# Designing an antibody Fv against a Mop domain-containing protein

The starting design is an antibody Fv, a heavy and a light variable domain, with no reliably predicted position on its target, a Mop domain-containing protein. All structures and outcomes here come from computational modelling of the interface, not from measurement.

Target sequence: MTIKAINVRNQFKGVIKEIVEGEVVSEIDVQTASGIVTSVITTRSVRDLELRVGSEVIAFVKSTEVSIAKL

Starting design: VH: QVHLVQSGAEVKEPGSSVTVSCKASGGNLRAYITSWVRQAPGQGLEWMGGISLLNDATTSAQRFQGRVTFTADESTTTVYMDLSSLRSDDTAVYYCARSPAVAELDDSEAYYGDLVSWGQGTLVTVSS VL: EIVMTQSPATLSLSSGERATLSCRASRSVDTALAWYQQKPGQAPRLLIYDASDRATGFSARFAGSGSGTEFTLTISSLQSEDSAIYYCQQYYYSSPLTFGQGTKVEIK

Modelled complex:
């Protein structure tokens, strides 16, 4: 039995403001209501998803990847 | 708006196999993850699994393991579900449904989400 | 497997009344919870996602709420076209994705 525990609680709807395309990986800046959220994905995925500046997207982050510092 | 058009109804004998197709009217199969959901007459919805071309992955719900296979043909923008060793309790309407595919740098697993677009359904009847 | 339990099984109300449908998950699904509307002879149609976000094409009369294990769909002023079966579905855990058994909403 394979267990896939995917926690995608942190979702940020937005619009791509910038794509910095590298040879293998690309940096995607998404303008959201909470500010800019940056993702790094493969350049192949950028092409496969046909992402461009102005694309409407949802940026996801797993709960385990959210860090907290007390102010 | 994506339209998902499924193949026509089928009547099958026990022990045989069925293939249901799901063609997308819009072009980019890699931008979506496709789920299959069935509904026996008068019953609720049951997720069977699905396929992601972006992640190069398929997933089958455990109760269908060994009997269901998901494939795709990018040139025709069509996803297929093959169900084998049919029995009378496999009689159901079979739906394909899609979510946007999720890209991550570490993309070893596929994310199956809420089902945004649905095909019209394909009735498969397995005679007793 | 995460079990989704809906109540009531059938909800029979007059036009204009407020309908309240409940969905309980056997484990926390955070907000990864969708609602679907299915009319006879039709495919299900996505109504609510992320527990409370309304899908395109549904009026503000439909409202979803909840997180964790307890979720509610509210129809604030029931119309005749709202007669359907409503299913909740968790997508937090994808092997398998699971649906509730459905709540049938009827207009008297």
């Amino acid at each position: 039995m394979t267990i896939k525990a995917i926690n995608v609680r942190n979702q940020f709807k937005g619009v791509i403001k910038e794509i910095v395309e590298g040879e293998v990986v690309s940096e995607i800046d998404v303008q959201t209501a909470s500010g800019i959220v940056t993702s790094v994905i493969t350049t192949r995925s950028v092409r496969d998803l046909e992402l461009r500046v102005g694309s409407e997207v949802i940026a996801f982050v797993k709960s385990t990847e959210v860090s907290i510092a007390k102010l | 708006q994506v339209h998902l058009v499924q193949s026509g109804a089928e009547v099958k004998e026990p022990g045989s196999s069925v293939t249901v197709s799901c063609k997308a009217s819009g072009g980019n199969l890699r931008a979506y993850i496709t789920s299959w959901v069935r509904q026996a007459p008068g019953q609720g919805l049951e997720w069977m699994g699905g396929i992601s071309l972006l992640n190069d992955a398929t997933t089958s719900a455990q109760r269908f393991q060994g009997r269901v296979t998901f494939t795709a043909d990018e040139s025709t923008t069509t996803v297929y579900m093959d169900l084998s060793s049919l029995r009378s309790d496999d009689t159901a309407v079979y739906y394909c449904a899609r979510s946007p595919a999720v890209a991550e740098l570490d993309d070893s697993e596929a994310y199956y989400g809420d089902l945004v677009s649905w095909g019209q359904g394909t009735l498969v009847t397995v005679s007793s | 497997e995460i079990v989704m339990t809906q109540s009531p099984a059938t909800l029979s109300l007059s036009s204009g009344e407020r309908a309240t449908l409940s969905c309980r998950a056997s484990r926390s699904v955070d907000t990864a919870l969708a609602w679907y509307q299915q009319k006879p002879g039709q495919a299900p149609r996505l109504l609510i996602y992320d527990a409370s976000d309304r899908a395109t094409g549904f009026s503000a009369r439909f409202a979803g709420s909840g997180s964790g294990t307890e979720f509610t769909l509210t129809i604030s002023s029931l119309q005749s076209e709202d007669s359907a079966i409503y299913y909740c579905q968790q997508y937090y855990y994808s092997s398998p994705l699971t649906f509730g058994q459905g709540t049938k909403v009827e207009i008297k």

Numbering is sequential along each chain. Residues marked heavy or light belong to the antibody, and all others to the target.

## Variant 1

What does heavy Pro100→Val + heavy Glu104→Asp, both in CDR-H3, do?

Prediction: The pair is predicted to be neutral and is not kept. Removing a proline and shortening an acid leave the antibody without a defined pose.

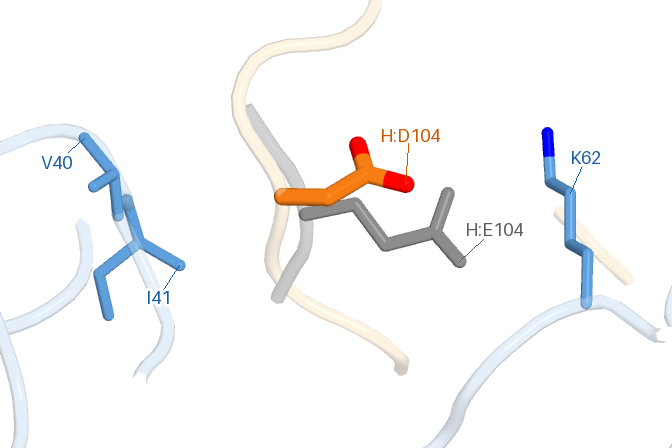
Heavy Glu104→Asp with target Val40, Ile41 and Lys62; close-ups show old side chains in gray, new ones in orange and target residues in blue. Dashes in these pictures mark polar contacts in a single prediction; the description keeps to bonds found in a majority of the models.

## Variant 2

How does heavy Leu53→Val + heavy Leu105→Ile, in CDR-H2 and CDR-H3, fare?

Prediction: Computed binding is about the same, so the start stays. Both swaps trade one aliphatic side chain for another, and the placement remains uncertain.

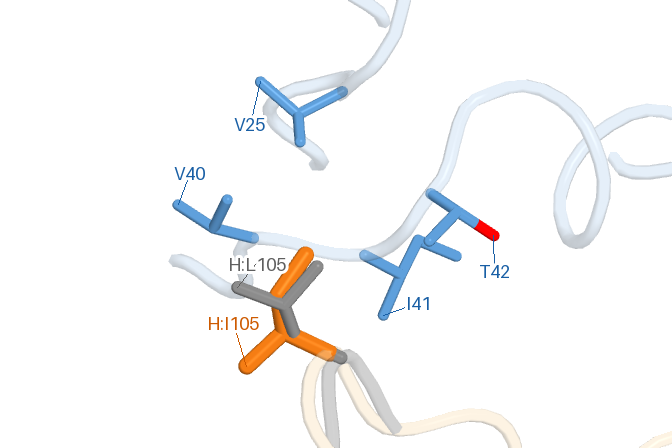
Heavy Leu105→Ile with target Val25, Val40, Ile41 and Thr42.

## Variant 3

What follows from heavy Tyr111→Asn + light Asp30→Glu + light Ser95→Leu, in CDR-H3, CDR-L1 and CDR-L3?

Prediction: Predicted affinity hardly moves, and the swaps are dropped. With no dependable pose before or after, this says little about these positions.

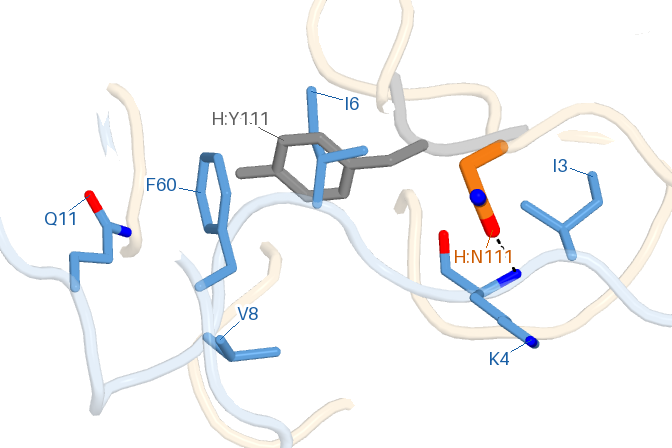
Heavy Tyr111→Asn with target Ile3, Lys4, Ile6, Val8, Gln11 and Phe60.

## Variant 4

What about heavy Thr59→Asp + heavy Leu105→Phe, in CDR-H2 and CDR-H3?

Prediction: The calculation shows no real preference, and the start remains. An added charge and an aromatic ring still yield no trustworthy complex.

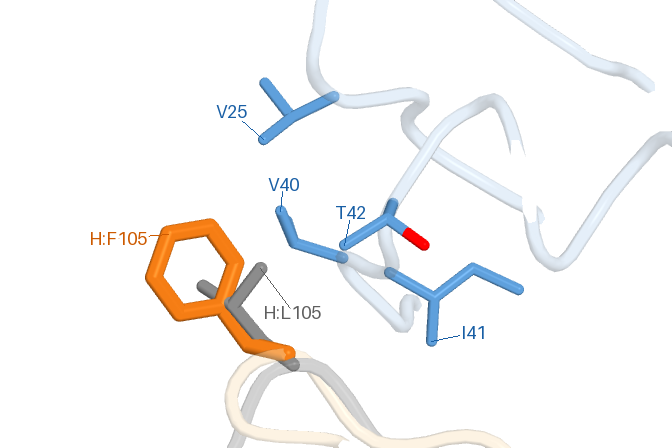
Heavy Leu105→Phe with target Val25, Val40, Ile41 and Thr42.

## Variant 5

How does heavy Leu54→Arg + heavy Ala110→Val, in CDR-H2 and CDR-H3, compare?

Prediction: The pair is predicted to be advantageous and becomes the best design so far. A defined pose appears, with heavy Arg54 against the target helix: it hydrogen-bonds to Ser45, forms a salt bridge with Asp48 and packs against Asp48 and Leu49. Arginine's long stem and charged tip suit this mixed surface. Heavy Val110 makes no consistent contact, so the arginine is the likelier cause, though it is not tested alone.

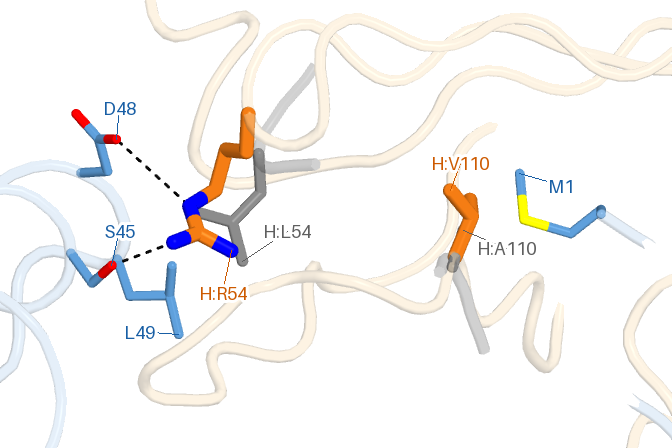
Heavy Leu54→Arg + heavy Ala110→Val with target Met1, Ser45, Asp48 and Leu49.

## Variant 6

What does heavy Ser108→Arg + heavy Glu109→Asn + heavy Gly113→Ser do in CDR-H3?

Prediction: Computed binding goes up, and all three are kept. None of the old residues holds a stable contact. Now heavy Arg108 grazes Met1 and Thr2, heavy Asn109 brushes Thr2, Lys4 and Lys62, and heavy Ser113 rests on Ile6.

Elsewhere, heavy Thr59 gains packing against Ile3, and heavy Val110 forms backbone hydrogen bonds with Thr2 and Lys4. The swaps may help by shaping the loop to pair with the target's N-terminal strand.

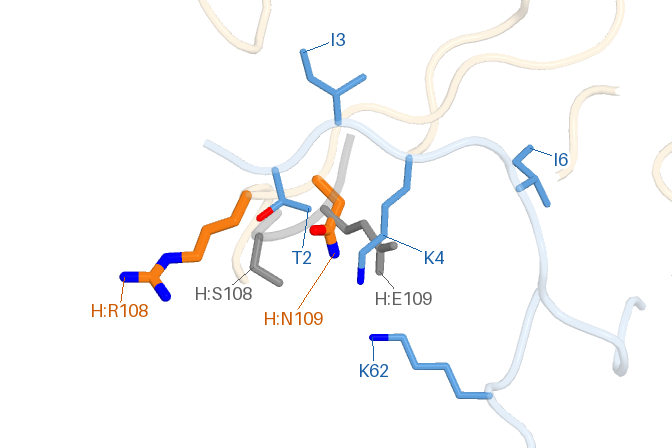
Heavy Glu109→Asn + heavy Ser108→Arg with target Thr2, Ile3, Lys4, Ile6 and Lys62.

## Variant 7

What happens with heavy Tyr111→Ile + light Tyr49→Ala + light Ser94→Arg, in CDR-H3, the framework and CDR-L3?

Prediction: Predicted affinity is far lower, and variant 6 stands. The pose becomes unreliable. Previously, heavy Tyr111 packs against Lys4 and Ile6 and bonds backbone to backbone with Lys4, light Tyr49 packs and hydrogen-bonds with Lys13, and light Ser94 sits against Ala5. Losing either ring or crowding the strand with arginine could be responsible.

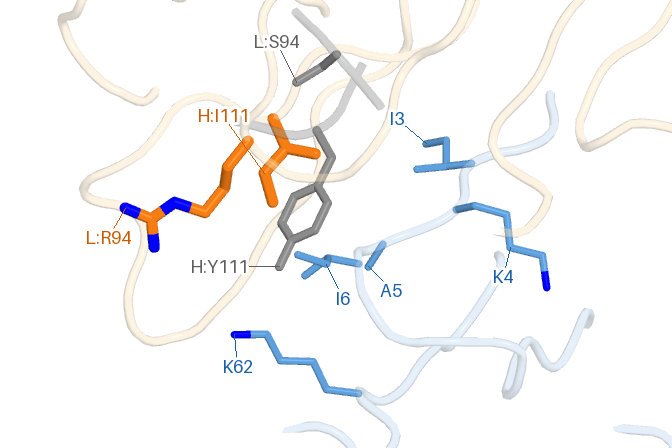
Heavy Tyr111→Ile + light Ser94→Arg with target Ile3, Lys4, Ala5, Ile6 and Lys62.

## Variant 8

How does heavy Asn55→Leu + heavy Glu104→Ile, in CDR-H2 and CDR-H3, fare?

Prediction: The calculation disfavors it, so it is dropped. Heavy Asn55 lies against Met1 and heavy Glu104 lightly touches Ile41 and Lys62, but with both made hydrophobic the antibody has no clear placement. Removing an acid near a lysine may contribute.

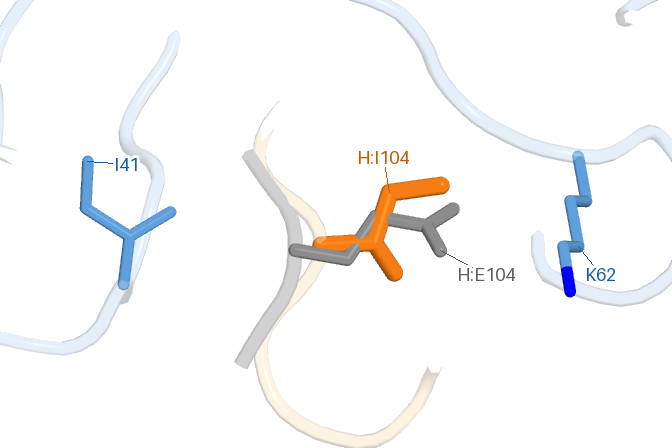
Heavy Glu104→Ile with target Ile41 and Lys62.

## Variant 9

What comes of heavy Ser113→Asn + light Tyr93→Trp, in CDR-H3 and CDR-L3?

Prediction: The pair is predicted to diminish binding and is set aside. Packing between heavy position 113 and Ile6 fades to a slight touch. Light Trp93 only skims Lys4 and Ile6, much as the tyrosine skims Ala5, so the extra bulk buys no firm contact.

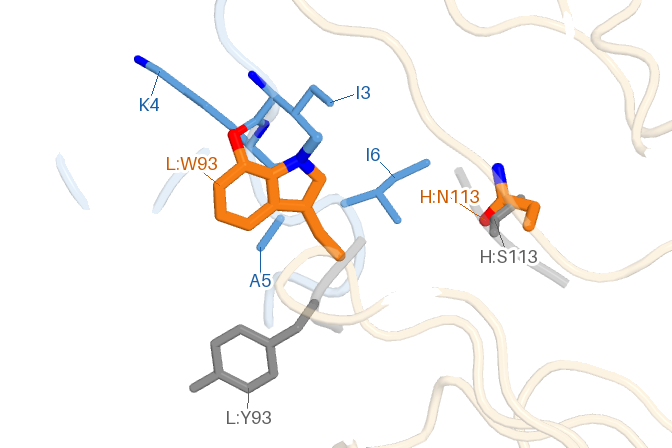
Heavy Ser113→Asn + light Tyr93→Trp with target Ile3, Lys4, Ala5 and Ile6.

## Variant 10

What is the effect of heavy Arg54→Tyr + light Asp53→Gln, in CDR-H2 and CDR-L2?

Prediction: Computed binding goes down, leaving variant 6 in place. The pose is no longer dependable. Neither neutral replacement can reproduce the old salt bridges, heavy Arg54 to Asp48 and light Asp53 to Lys13. That loss is a plausible cause, though the two shares cannot be separated.

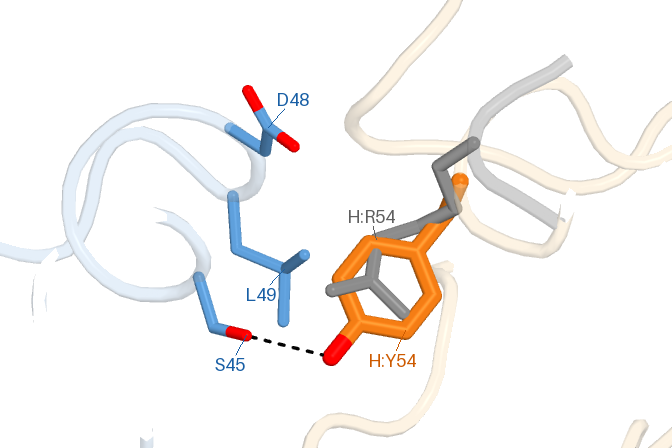
Heavy Arg54→Tyr with target Ser45, Asp48 and Leu49.

## Variant 11

How does heavy Asp107→Leu + light Tyr92→His, in CDR-H3 and CDR-L3, compare?

Prediction: It is predicted to be damaging and is not kept. Leucine cannot make the aspartate's hydrogen bond to Ser45 and merely grazes Met1. Light His92 brushes Ala5 and Asn7, whereas the tyrosine packs against Asn7. Heavy Asn28 also loses Glu50, and heavy Arg54 loses Leu49, suggesting a looser hold around the helix.

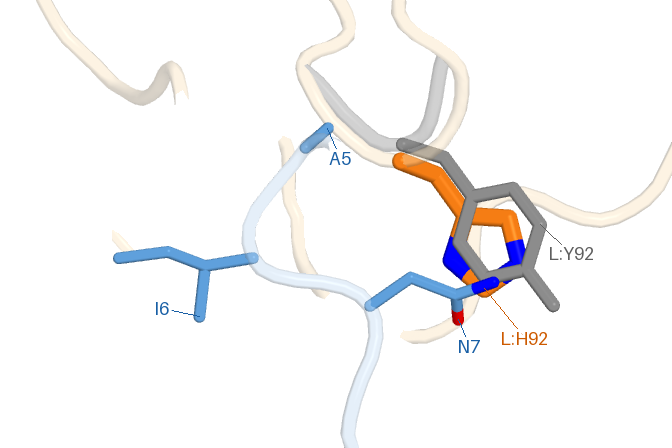
Light Tyr92→His with target Ala5, Ile6 and Asn7.

## Variant 12

What does heavy Tyr111→Trp + light Ser94→Phe, in CDR-H3 and CDR-L3, do?

Prediction: The calculation strongly disfavors the pair, which is discarded. No reliable pose survives. Heavy Tyr111 and light Ser94 contact the strand from Lys4 to Ile6, where larger rings may not fit. Variant 7 also changes both positions, so neither is singled out.

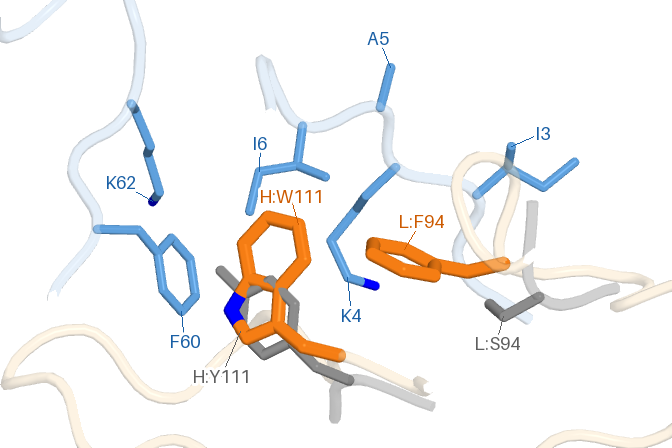
Heavy Tyr111→Trp + light Ser94→Phe with target Ile3, Lys4, Ala5, Ile6, Phe60 and Lys62.

## Variant 13

What about heavy Ser113→Asn + light Asp50→Ser, in CDR-H3 and CDR-L2?

Prediction: Predicted affinity is lower, so variant 6 remains the best design so far. Local contacts do not explain this: heavy Asn113 still packs against Ile6, and light position 50 still just reaches Gln11. Elsewhere, the salt bridge from heavy Arg54 to Asp48 disappears.

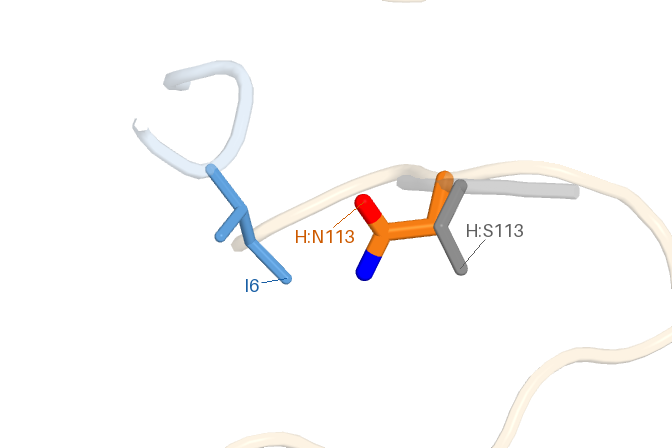
Heavy Ser113→Asn with target Ile6.

## Variant 14

How does light Tyr93→Asn + light Ser95→Leu, both in CDR-L3, fare?

Prediction: The pair is predicted to boost binding greatly and is carried forward. Where tyrosine only skims Ala5, light Asn93 forms backbone hydrogen bonds with Ala5 and Ile6, and both packs and hydrogen-bonds with Asn7. Light Leu95 covers Ile3 and Lys4, where serine makes no lasting contact.

A compact polar residue probably lets the backbone approach, while leucine adds nonpolar packing. The gain comes despite heavy Ser113 losing Ile6 and light Tyr92 losing Asn7. The same leucine appears in variant 3 with no net benefit, so context seems to matter.

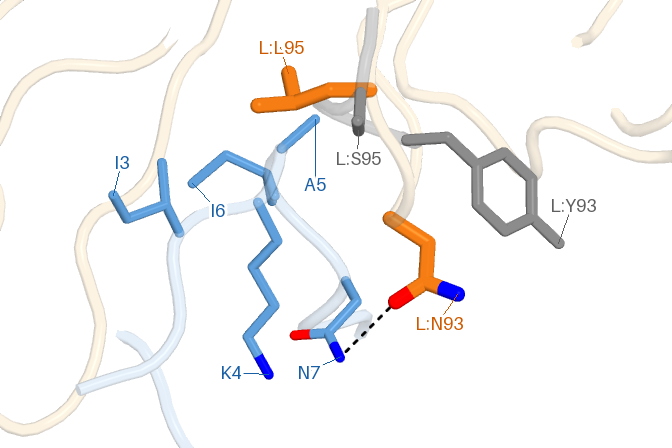
Light Tyr93→Asn + light Ser95→Leu with target Ile3, Lys4, Ala5, Ile6 and Asn7.

## Variant 15

What follows from light Asp30→Trp + light Tyr49→Glu + light Ser94→Val, in CDR-L1, the framework and CDR-L3?

Prediction: Computed binding goes up, and the swaps are kept. Light Trp30 trades a salt bridge with Arg9 for packing, which suits a broad ring beside arginine. Light Glu49 turns a faint touch on Lys13 into a salt bridge. Light Val94, like the serine, only grazes Ala5.

Light Tyr92 regains Asn7 and hydrogen-bonds to Arg9, and light Leu95 reaches Ala5, while light Tyr91 loses a backbone bond to Ile6. The credit belongs to the set.

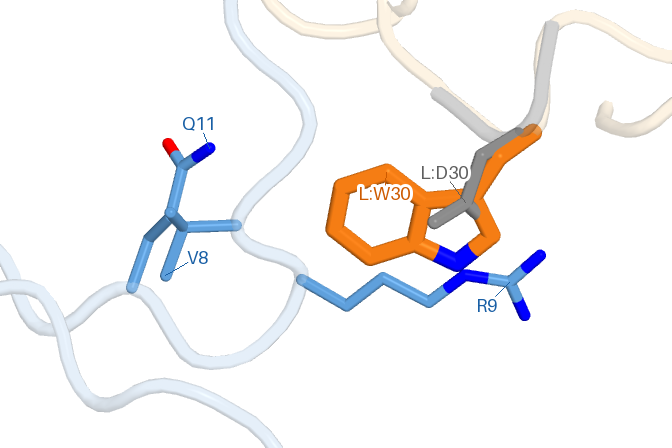
Light Asp30→Trp with target Val8, Arg9 and Gln11.

## The resulting design

The overall best is variant 15, which carries the swaps of variants 5, 6, 14 and 15. Its interface is confidently modelled, and its predicted affinity is far higher than the start's.

Final design: VH: QVHLVQSGAEVKEPGSSVTVSCKASGGNLRAYITSWVRQAPGQGLEWMGGISLRNDATTSAQRFQGRVTFTADESTTTVYMDLSSLRSDDTAVYYCARSPAVAELDDRNVYYSDLVSWGQGTLVTVSS VL: EIVMTQSPATLSLSSGERATLSCRASRSVWTALAWYQQKPGQAPRLLIEDASDRATGFSARFAGSGSGTEFTLTISSLQSEDSAIYYCQQYYNVLPLTFGQGTKVEIK

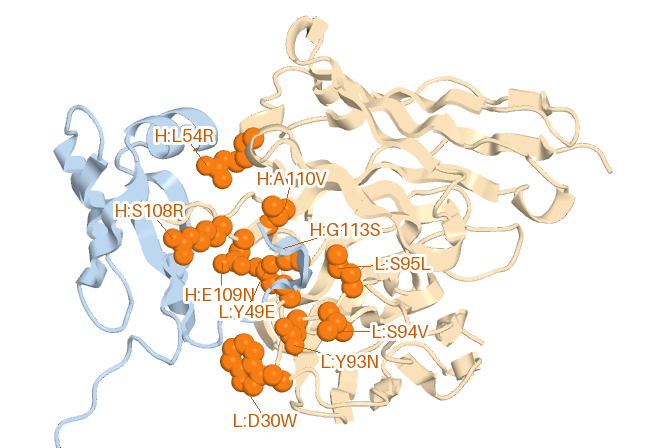
The final complex, with the target in pale blue, the antibody in pale orange and side chains that differ from the start as orange spheres.

## What this target wants

The predictions favor backbone pairing along the target's N-terminal strand, Thr2 to Ile6, through heavy Arg108, Val110 and Tyr112 and light Asn93. They favor nonpolar cover there from heavy Val110, Tyr111 and Tyr112 and light Tyr91 and Leu95, with a compact polar side chain at light 93 for Asn7.

At the helix, the favored design offers heavy Arg54 to Asp48 and Ser45, and heavy Asp107 to Ser45. Nearby, hydrophobic heavy Val102, Ala103 and Leu105 cover Phe60, Val40, Ile41 and Leu49. Acids meet the lysines: light Glu49 and Asp53 at Lys13, and heavy Glu104 at Lys62. Aromatic light Trp30 and Tyr92 meet Arg9.

The calculation disfavors variants that neutralize heavy 54, 104 or 107 or light 53, put asparagine at heavy 113, or replace heavy Tyr111 while placing a large residue at light 94. Every swap comes with others, so these cautions apply to combinations and remain inferences for any single position.